The starting design was a 65-residue minibinder modelled against an Actinomycetes protein of the polyketide cyclase / dehydrase and lipid transport family.

Target sequence: MSPDATGQIEVSAAPAKVYALVSDPGALAGAATEYCGHRWLGGATGPAVGAKFRGSNRRGVRRWSTTVVITAADAGRRFAFDVKLGPIPVSRWEYVIEPAGDGCVVTESMWDQRPGWFTPLTVVATGVKDRSVTNRVNIGETLARLKSAVE

Starting binder sequence: GLFRLTPEAAEALRSGRPLDRSSVRLEDGASVDAFLAAVERFREAVAADGSDPEEAYEEFGFFPN

Modelled complex:
């Protein structure tokens, strides 16, 4: 299924260096726009499939948290996760890293997973009325910061 | 934006108590009725899932004190 928002950037750094940033929630928070912090759950201490963390988010004066479940952790190639608000699915995210010359191409994609009835709650919580438009902008900003951080 | 819940509404949401319609202020294009219905469906989903209600409701994003 096509992503609801996606962006791509060429990075002059090794795939492993990019993977280390995107797979580390603490490091990724420095590049992200809304996502700003994390706490590992259930005794998890690092990125592995099935590991969960509570993500902290902000937008202006709004603050909310989500539970993140890691679904792929393929070192140097792919990092993916599902985002939930309580028991309700919110989104799926994916970073794909492909070698290119002496560097790599990084693709960040997201899929909106929200049931239609849940959308009003997320608009209230986040202030975002059009999540796809906002996420496209945020993806572009995150990828640019990621590039700057690893180069 | 001016969109937010009053402290009383945020506390009611977190504790599972009924929300007062007058305590909810929504931005353009948002329906108070749709929001309140979504809150009730979320409460039902949490109960059905067996999740800790206090933890599940923290994710709505309370304004700092």
């Amino acid at each position: 299924m096509s992503p609801d928002a996606t962006g791509q950037i060429e990075v002059s750094a090794a795939p492993a260096k990019v993977y280390a940033l995107v797979s580390d929630p603490g490091a990724l928070a420095g590049a992200a726009t809304e996502y700003c912090g994390h706490r590992w759950l259930g005794g998890a201490t690092g990125p592995a499939v099935g590991a969960k963390f509570r993500g902290s988010n902000r937008r202006g004066v709004r603050r909310w948290s989500t539970t993140v479940v890691i679904t792929a952790a393929d070192a140097g190639r792919r990092f993916a996760f599902d985002v939930k608000l309580g028991p309700i699915p919110v989104s799926r995210w994916e970073y794909v890293i492909e070698p290119a010359g002496d560097g790599c191409v990084v693709t960040e994609s997201m899929w909106d997973q929200r049931p239609g009835w849940f959308t009003p709650l997320t608009v209230v919580a986040t202030g975002v009325k059009d999540r796809s438009v906002t996420n496209r902008v945020n993806i572009g900003e995150t990828l640019a910061r990621l590039k700057s951080a690893v180069e | 934006g001016l969109f937010r819940l009053t402290p009383e509404a945020a506390e009611a949401l977190r504790s599972g108590r009924p929300l007062d319609r007058s305590s909810v202020r929504l931005e353009d294009g948002a329906s108070v009725d749709a929001f309140l219905a979504a809150v009730e469906r979320f409460r039902e989903a949490v109960a059905a899932d067996g999740s800790d209600p206090e933890e599940a409701y923290e994710e709505f994003g309370f304004f700092p004190n």

The binder's second helix laid Phe35, Ala38 and Phe42 on a hydrophobic target surface formed by helical Trp117, Phe118, Leu121 and Val124 and the loop around Pro87. From the binder's third helix, Phe60 reached target Leu121, while Glu59 met the target's strands at Arg54, Ser65 and Thr67. All structures and binding changes were computational predictions, with no measurement to confirm them.

## Variant 1: E27D/F42Y

E27D/F42Y was neither favored nor disfavored by the calculation, so the start remained the running best. Binder loop residue Glu27 had only grazed target Arg62, and the shorter Asp27 found no lasting partner. Tyr42 kept target Pro87, Ile88, Phe118 and Leu121 but gave up Gly86 and Trp117, apparently preserving enough of the hydrophobic contact.

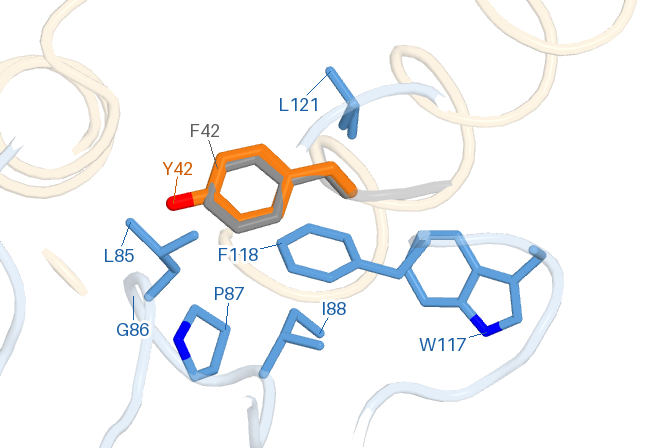
F42Y near target Pro87, Ile88 and Phe118, with the old side chain gray, the new one orange and target residues blue. In every panel, a dashed line is a polar contact in that particular model; the text follows the consensus of the predictions, so the two can differ.

## Variant 2: E55D/E59Q

The calculation favored E55D/E59Q, which became the running best. Asp55 formed a salt bridge with target Arg54, which Glu55 had hardly reached. Gln59 lost Glu59's bridge to that arginine and its hydrogen bond to target Thr67, but gained a backbone-to-backbone hydrogen bond with target Ser65. The charge pairing thus moved one helical turn, though neither mutation could be credited from this variant alone.

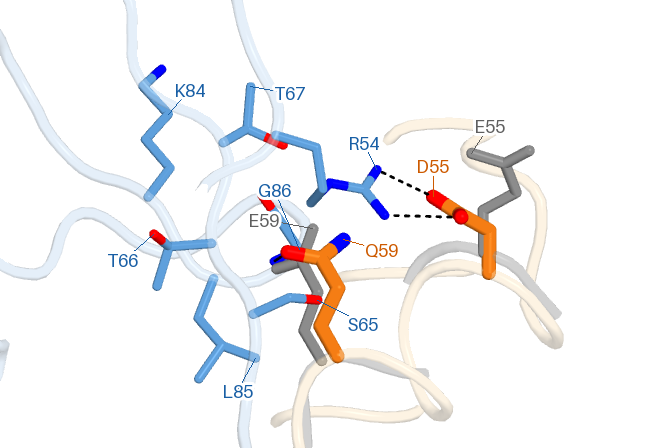
E55D/E59Q beside target Arg54, Ser65 and Thr67.

## Variant 3: V39P/Q59Y

V39P/Q59Y was strongly disfavored. No reliable binding arrangement emerged, so new contacts could not be read. Val39 had scarcely touched target Leu121, but proline lacks a backbone NH and may have disrupted the binder's second helix. Tyrosine may also have been too bulky for Gln59's place against target Arg54 and Ser65.

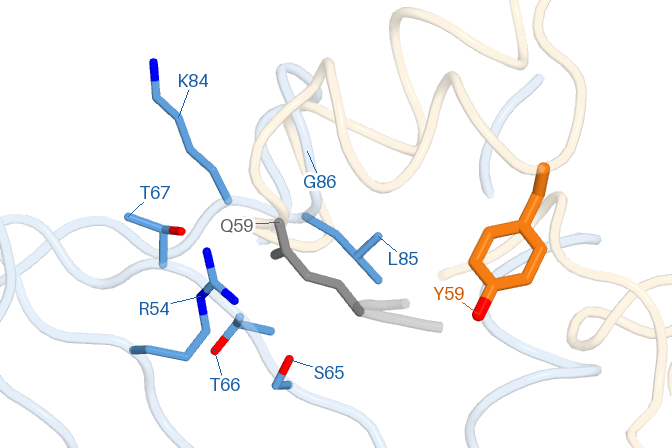
Q59Y laid onto the earlier pose, near target Arg54, Ser65 and Leu85.

## Variant 4: F42M

On its own, F42M was disfavored by the calculation. Phe42 had spanned target Leu85 through Ile88 as well as Trp117, Phe118 and Leu121. Met42 held only Ile88, Trp117 and Leu121, suggesting that a slender, flexible chain covered this patch less well than the ring.

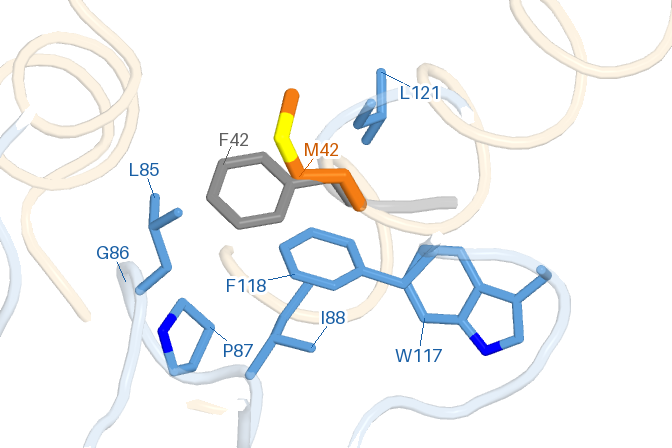
F42M among target Pro87, Ile88, Trp117 and Leu121.

## Variant 5: D55W

The calculation disfavored D55W. Trp55 rested against target Arg54 and Gly86, but could not keep Asp55's salt bridge to the arginine. The added packing was probably a poor exchange for a complementary charge.

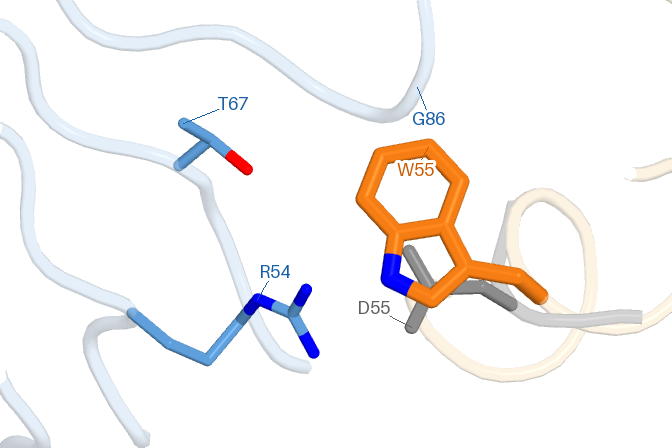
D55W with target Arg54, Thr67 and Gly86.

## Variant 6: F62H

F62H left the prediction about level and was not kept. Binder loop residue Phe62 had lain against target Val124 and Ala125, whereas the more polar His62 merely brushed target Arg63. Binder Gln59 also lost its hydrogen bond to the backbone of target Gly86. The contacts did not explain why these losses cost so little.

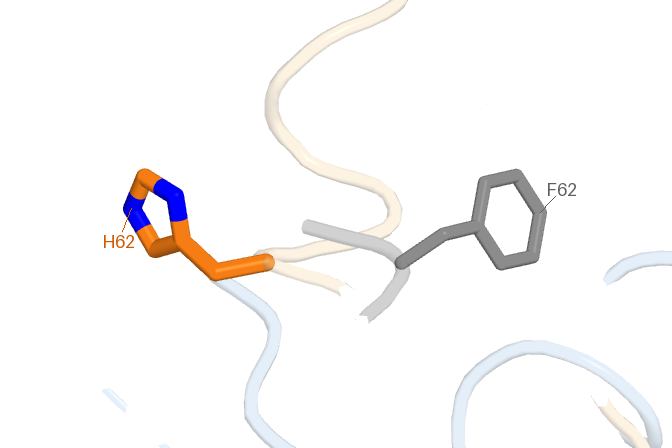
F62H, with the old binder laid onto the new pose.

## Variant 7: F42L

The calculation was indifferent to F42L, and the running best kept Phe42. Of the ring's target partners, Leu42 retained only Pro87, Ile88 and Leu121, so an aromatic side chain appeared dispensable. Leucine and tyrosine both reached target Pro87 while methionine did not, a possible reason for their different outcomes.

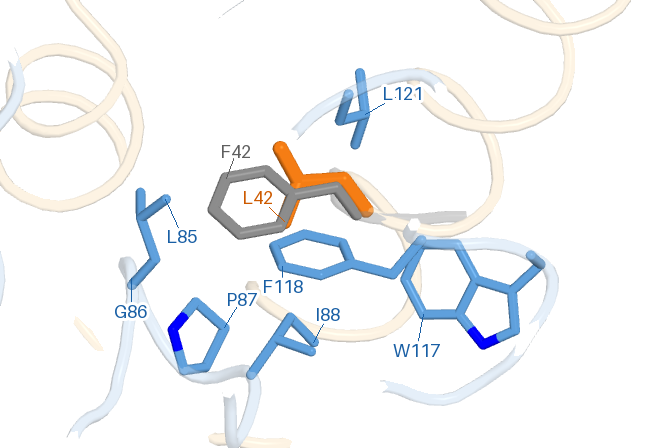
F42L among target Pro87, Ile88, Phe118 and Leu121.

## Variant 8: F60I

F60I was favored by the calculation and joined E55D/E59Q in the running best. Ile60 kept target Leu85 and Leu121 but gave up Phe60's contacts with Phe118 and Ala125. Elsewhere, binder Ala34 met target Pro120, and binder Ala38 left target Leu121. The smaller, branched side chain may have let the helices settle more comfortably, even with fewer partners of its own.

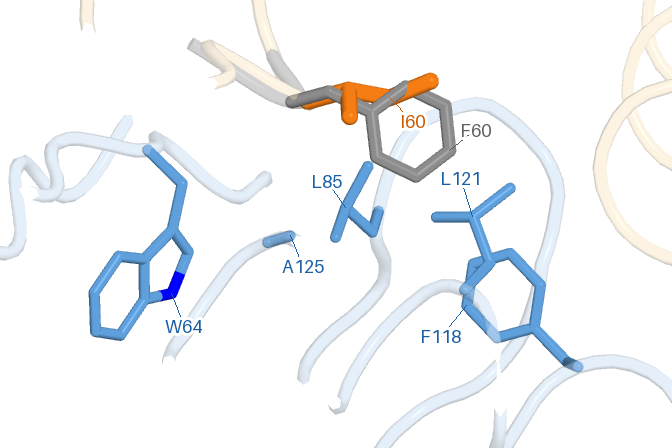
F60I near target Leu85, Phe118, Leu121 and Ala125.

## Variant 9: F35W/D55N

Together, F35W/D55N were disfavored. Trp35 kept Phe35's contact with target Val124 but lost Leu121, and neutral Asn55 only skimmed target Arg54 where Asp55 had formed a salt bridge. Losing that charge pair echoed D55W, although the larger ring at position 35 could also have been responsible.

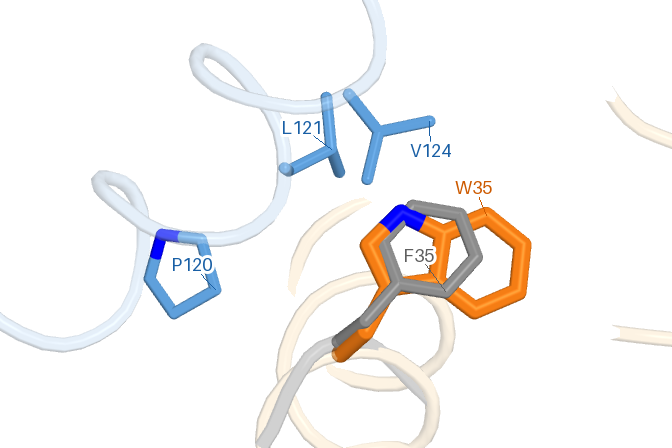
F35W beside target Pro120, Leu121 and Val124.

## Variant 10: Q59F/P64L

The calculation strongly disfavored Q59F/P64L. Phe59 abandoned glutamine's hydrogen bonds to target Ser65 and Gly86 for the nonpolar Trp64, Leu85, Leu121 and Ala125. Binder Leu64 lost the proline's contact with target Arg63, and binder Phe42 came away from target Leu85, Gly86 and Pro87. The new ring may have unsettled its neighbors, but the two mutations were not separated.

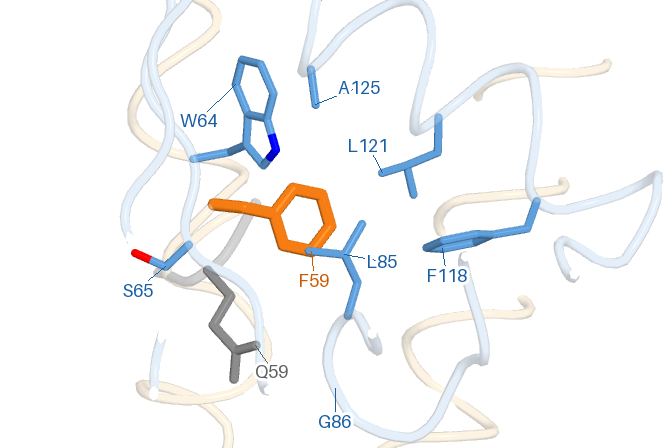
Q59F with target Trp64, Ser65, Leu85 and Leu121.

## Variant 11: Q59E

Q59E, a return to the starting residue, was disfavored by the calculation. Glu59 kept glutamine's hydrogen bonds and even added a salt bridge with target Arg54, while binder Phe42 lost target Pro87. With binder Asp55 already paired to that arginine, another acid may not have repaid the cost of shedding its water. Here the preference for glutamine was isolated from any other mutation.

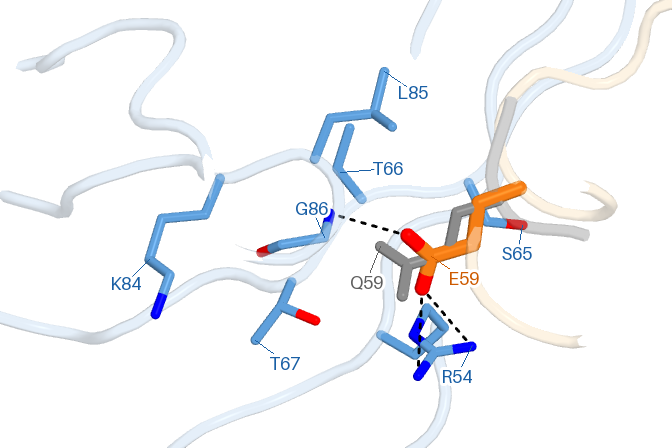
Q59E beside target Arg54, Ser65 and Gly86.

## Variant 12: F62L

The calculation favored F62L, and it was carried forward. Leu62 stayed on target Val124 and Ala125 while releasing Leu121. Binder Leu26 gained target Val124, and binder Phe3 moved from that valine to target Val61 and Arg62. Since histidine had brought no gain, a compact side chain that remained nonpolar seemed to suit this patch of small residues.

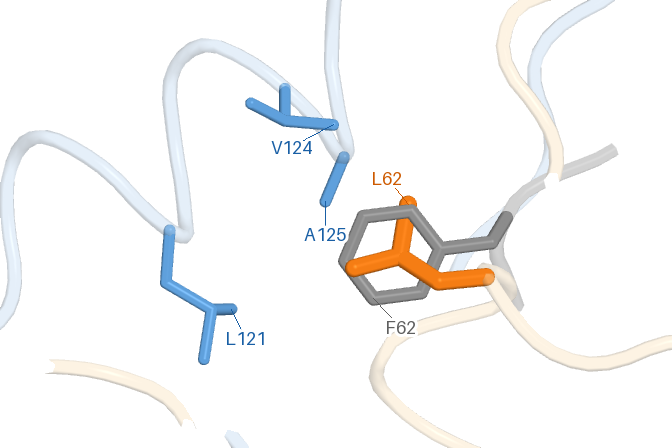
F62L near target Leu121, Val124 and Ala125.

## Variant 13: F3L/D55E

F3L/D55E was favored, and both mutations entered the running best. Leu3 exchanged Phe3's contacts with target Val61 and Arg62 for Val124, a natural partner for an aliphatic chain. Glu55 preserved the salt bridge to target Arg54, although binder Gln59 lost its hydrogen bond to target Gly86. Either the repacking or the longer acid could have supplied the gain.

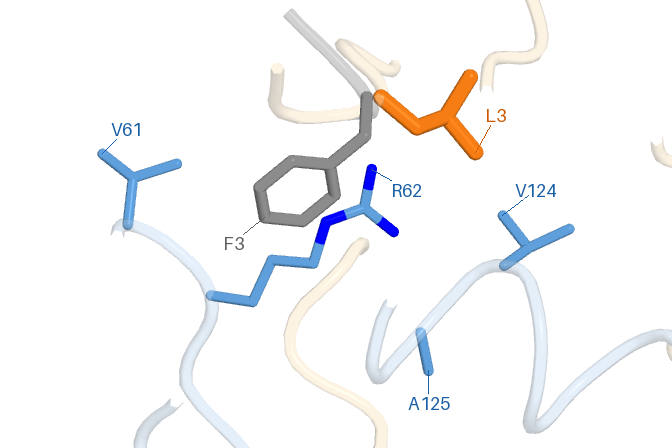
F3L with target Val61, Arg62 and Val124.

## Variant 14: Q59F/I60F

Q59F/I60F was strongly disfavored by the calculation. Phe59 again left target Arg54 and Ser65, settling on Trp64, Leu85 and Ala125, while Phe60 kept target Leu121 but lost Leu85. The whole binder shifted, and its Asp28 lost a backbone hydrogen bond to target Lys129. Adjacent rings may have been more than the earlier arrangement could accommodate.

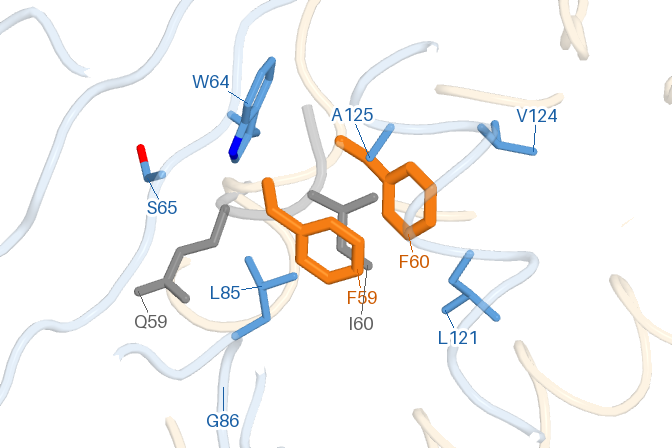
Q59F/I60F near target Trp64, Ser65, Leu85 and Leu121.

## Variant 15: A38K/Q59E

The calculation heavily disfavored A38K/Q59E and could not place the binder with confidence. Ala38 had sat against target Trp117 and Leu121, where a long, charged lysine would probably fit poorly. Q59E had already been unfavorable alone in an earlier background, so both mutations may have contributed.

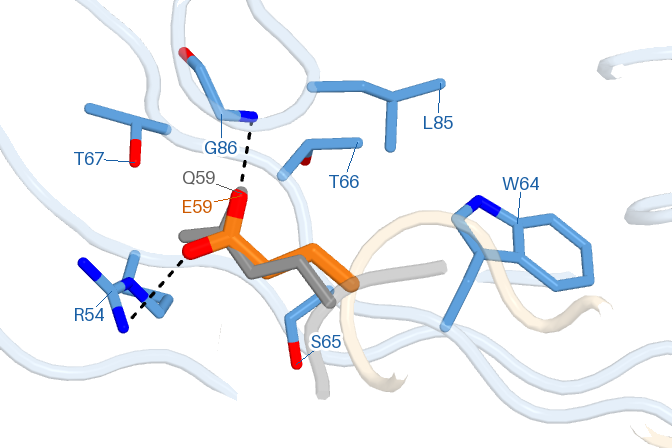
Q59E with target Arg54, Trp64 and Ser65.

## Variant 16: A38Y/I60Y

A38Y/I60Y was strongly disfavored, with no dependable model of the complex. Ala38 had contacted target Trp117 and Leu121, and Ile60 target Leu85 and Leu121. Bulky tyrosines plausibly crowded that shared leucine, though there were no new contacts with which to check the idea.

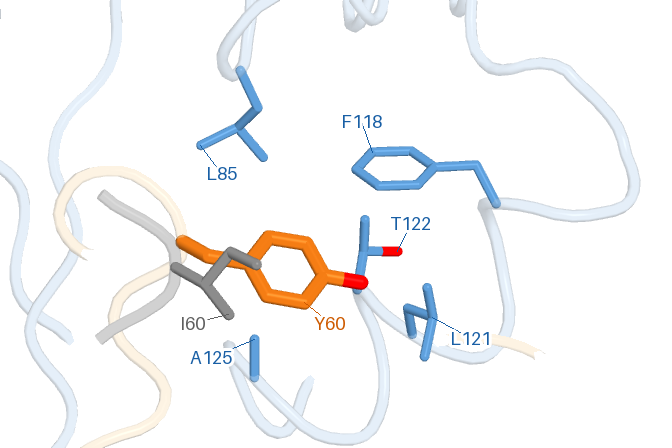
I60Y near target Leu85, Phe118, Leu121 and Ala125.

## The overall best and what the target wanted

Variant 13 was the overall best, strongly favored by the calculation over the start and with a confidently predicted interface. It carried F3L/E59Q/F60I/F62L, position 55 having returned to glutamate.

Final binder sequence: GLLRLTPEAAEALRSGRPLDRSSVRLEDGASVDAFLAAVERFREAVAADGSDPEEAYEQIGLFPN

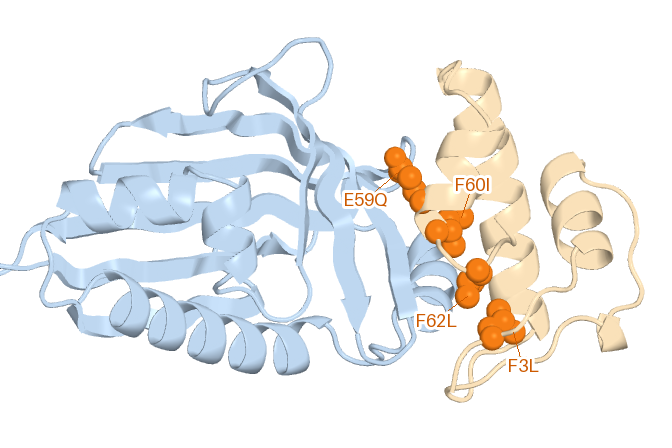
The final complex, with the target pale blue, the binder pale orange and side chains that differ from the start as orange spheres.

The predictions favored a hydrophobic binder face over target Leu85, Pro87, Leu121 and Val124. On the binder, this meant Phe35, a small Ala38, and a side chain at 42 that reached target Pro87, with leucine serving about as well as phenylalanine. Isoleucine at 60 and leucine at 62 were each preferred to phenylalanine, while Leu3 was supported only as part of a pair. At the polar edge, the predictions favored an acid at binder position 55 for target Arg54, and neutral glutamine at 59 beside target Ser65.

The binder choices they argued against most directly were methionine at 42, tryptophan at 55 and glutamate at 59. Aromatics at 59, large residues at 38, tyrosine at 60 and proline at 39 also looked worth avoiding, though each appeared only in strongly disfavored double mutants.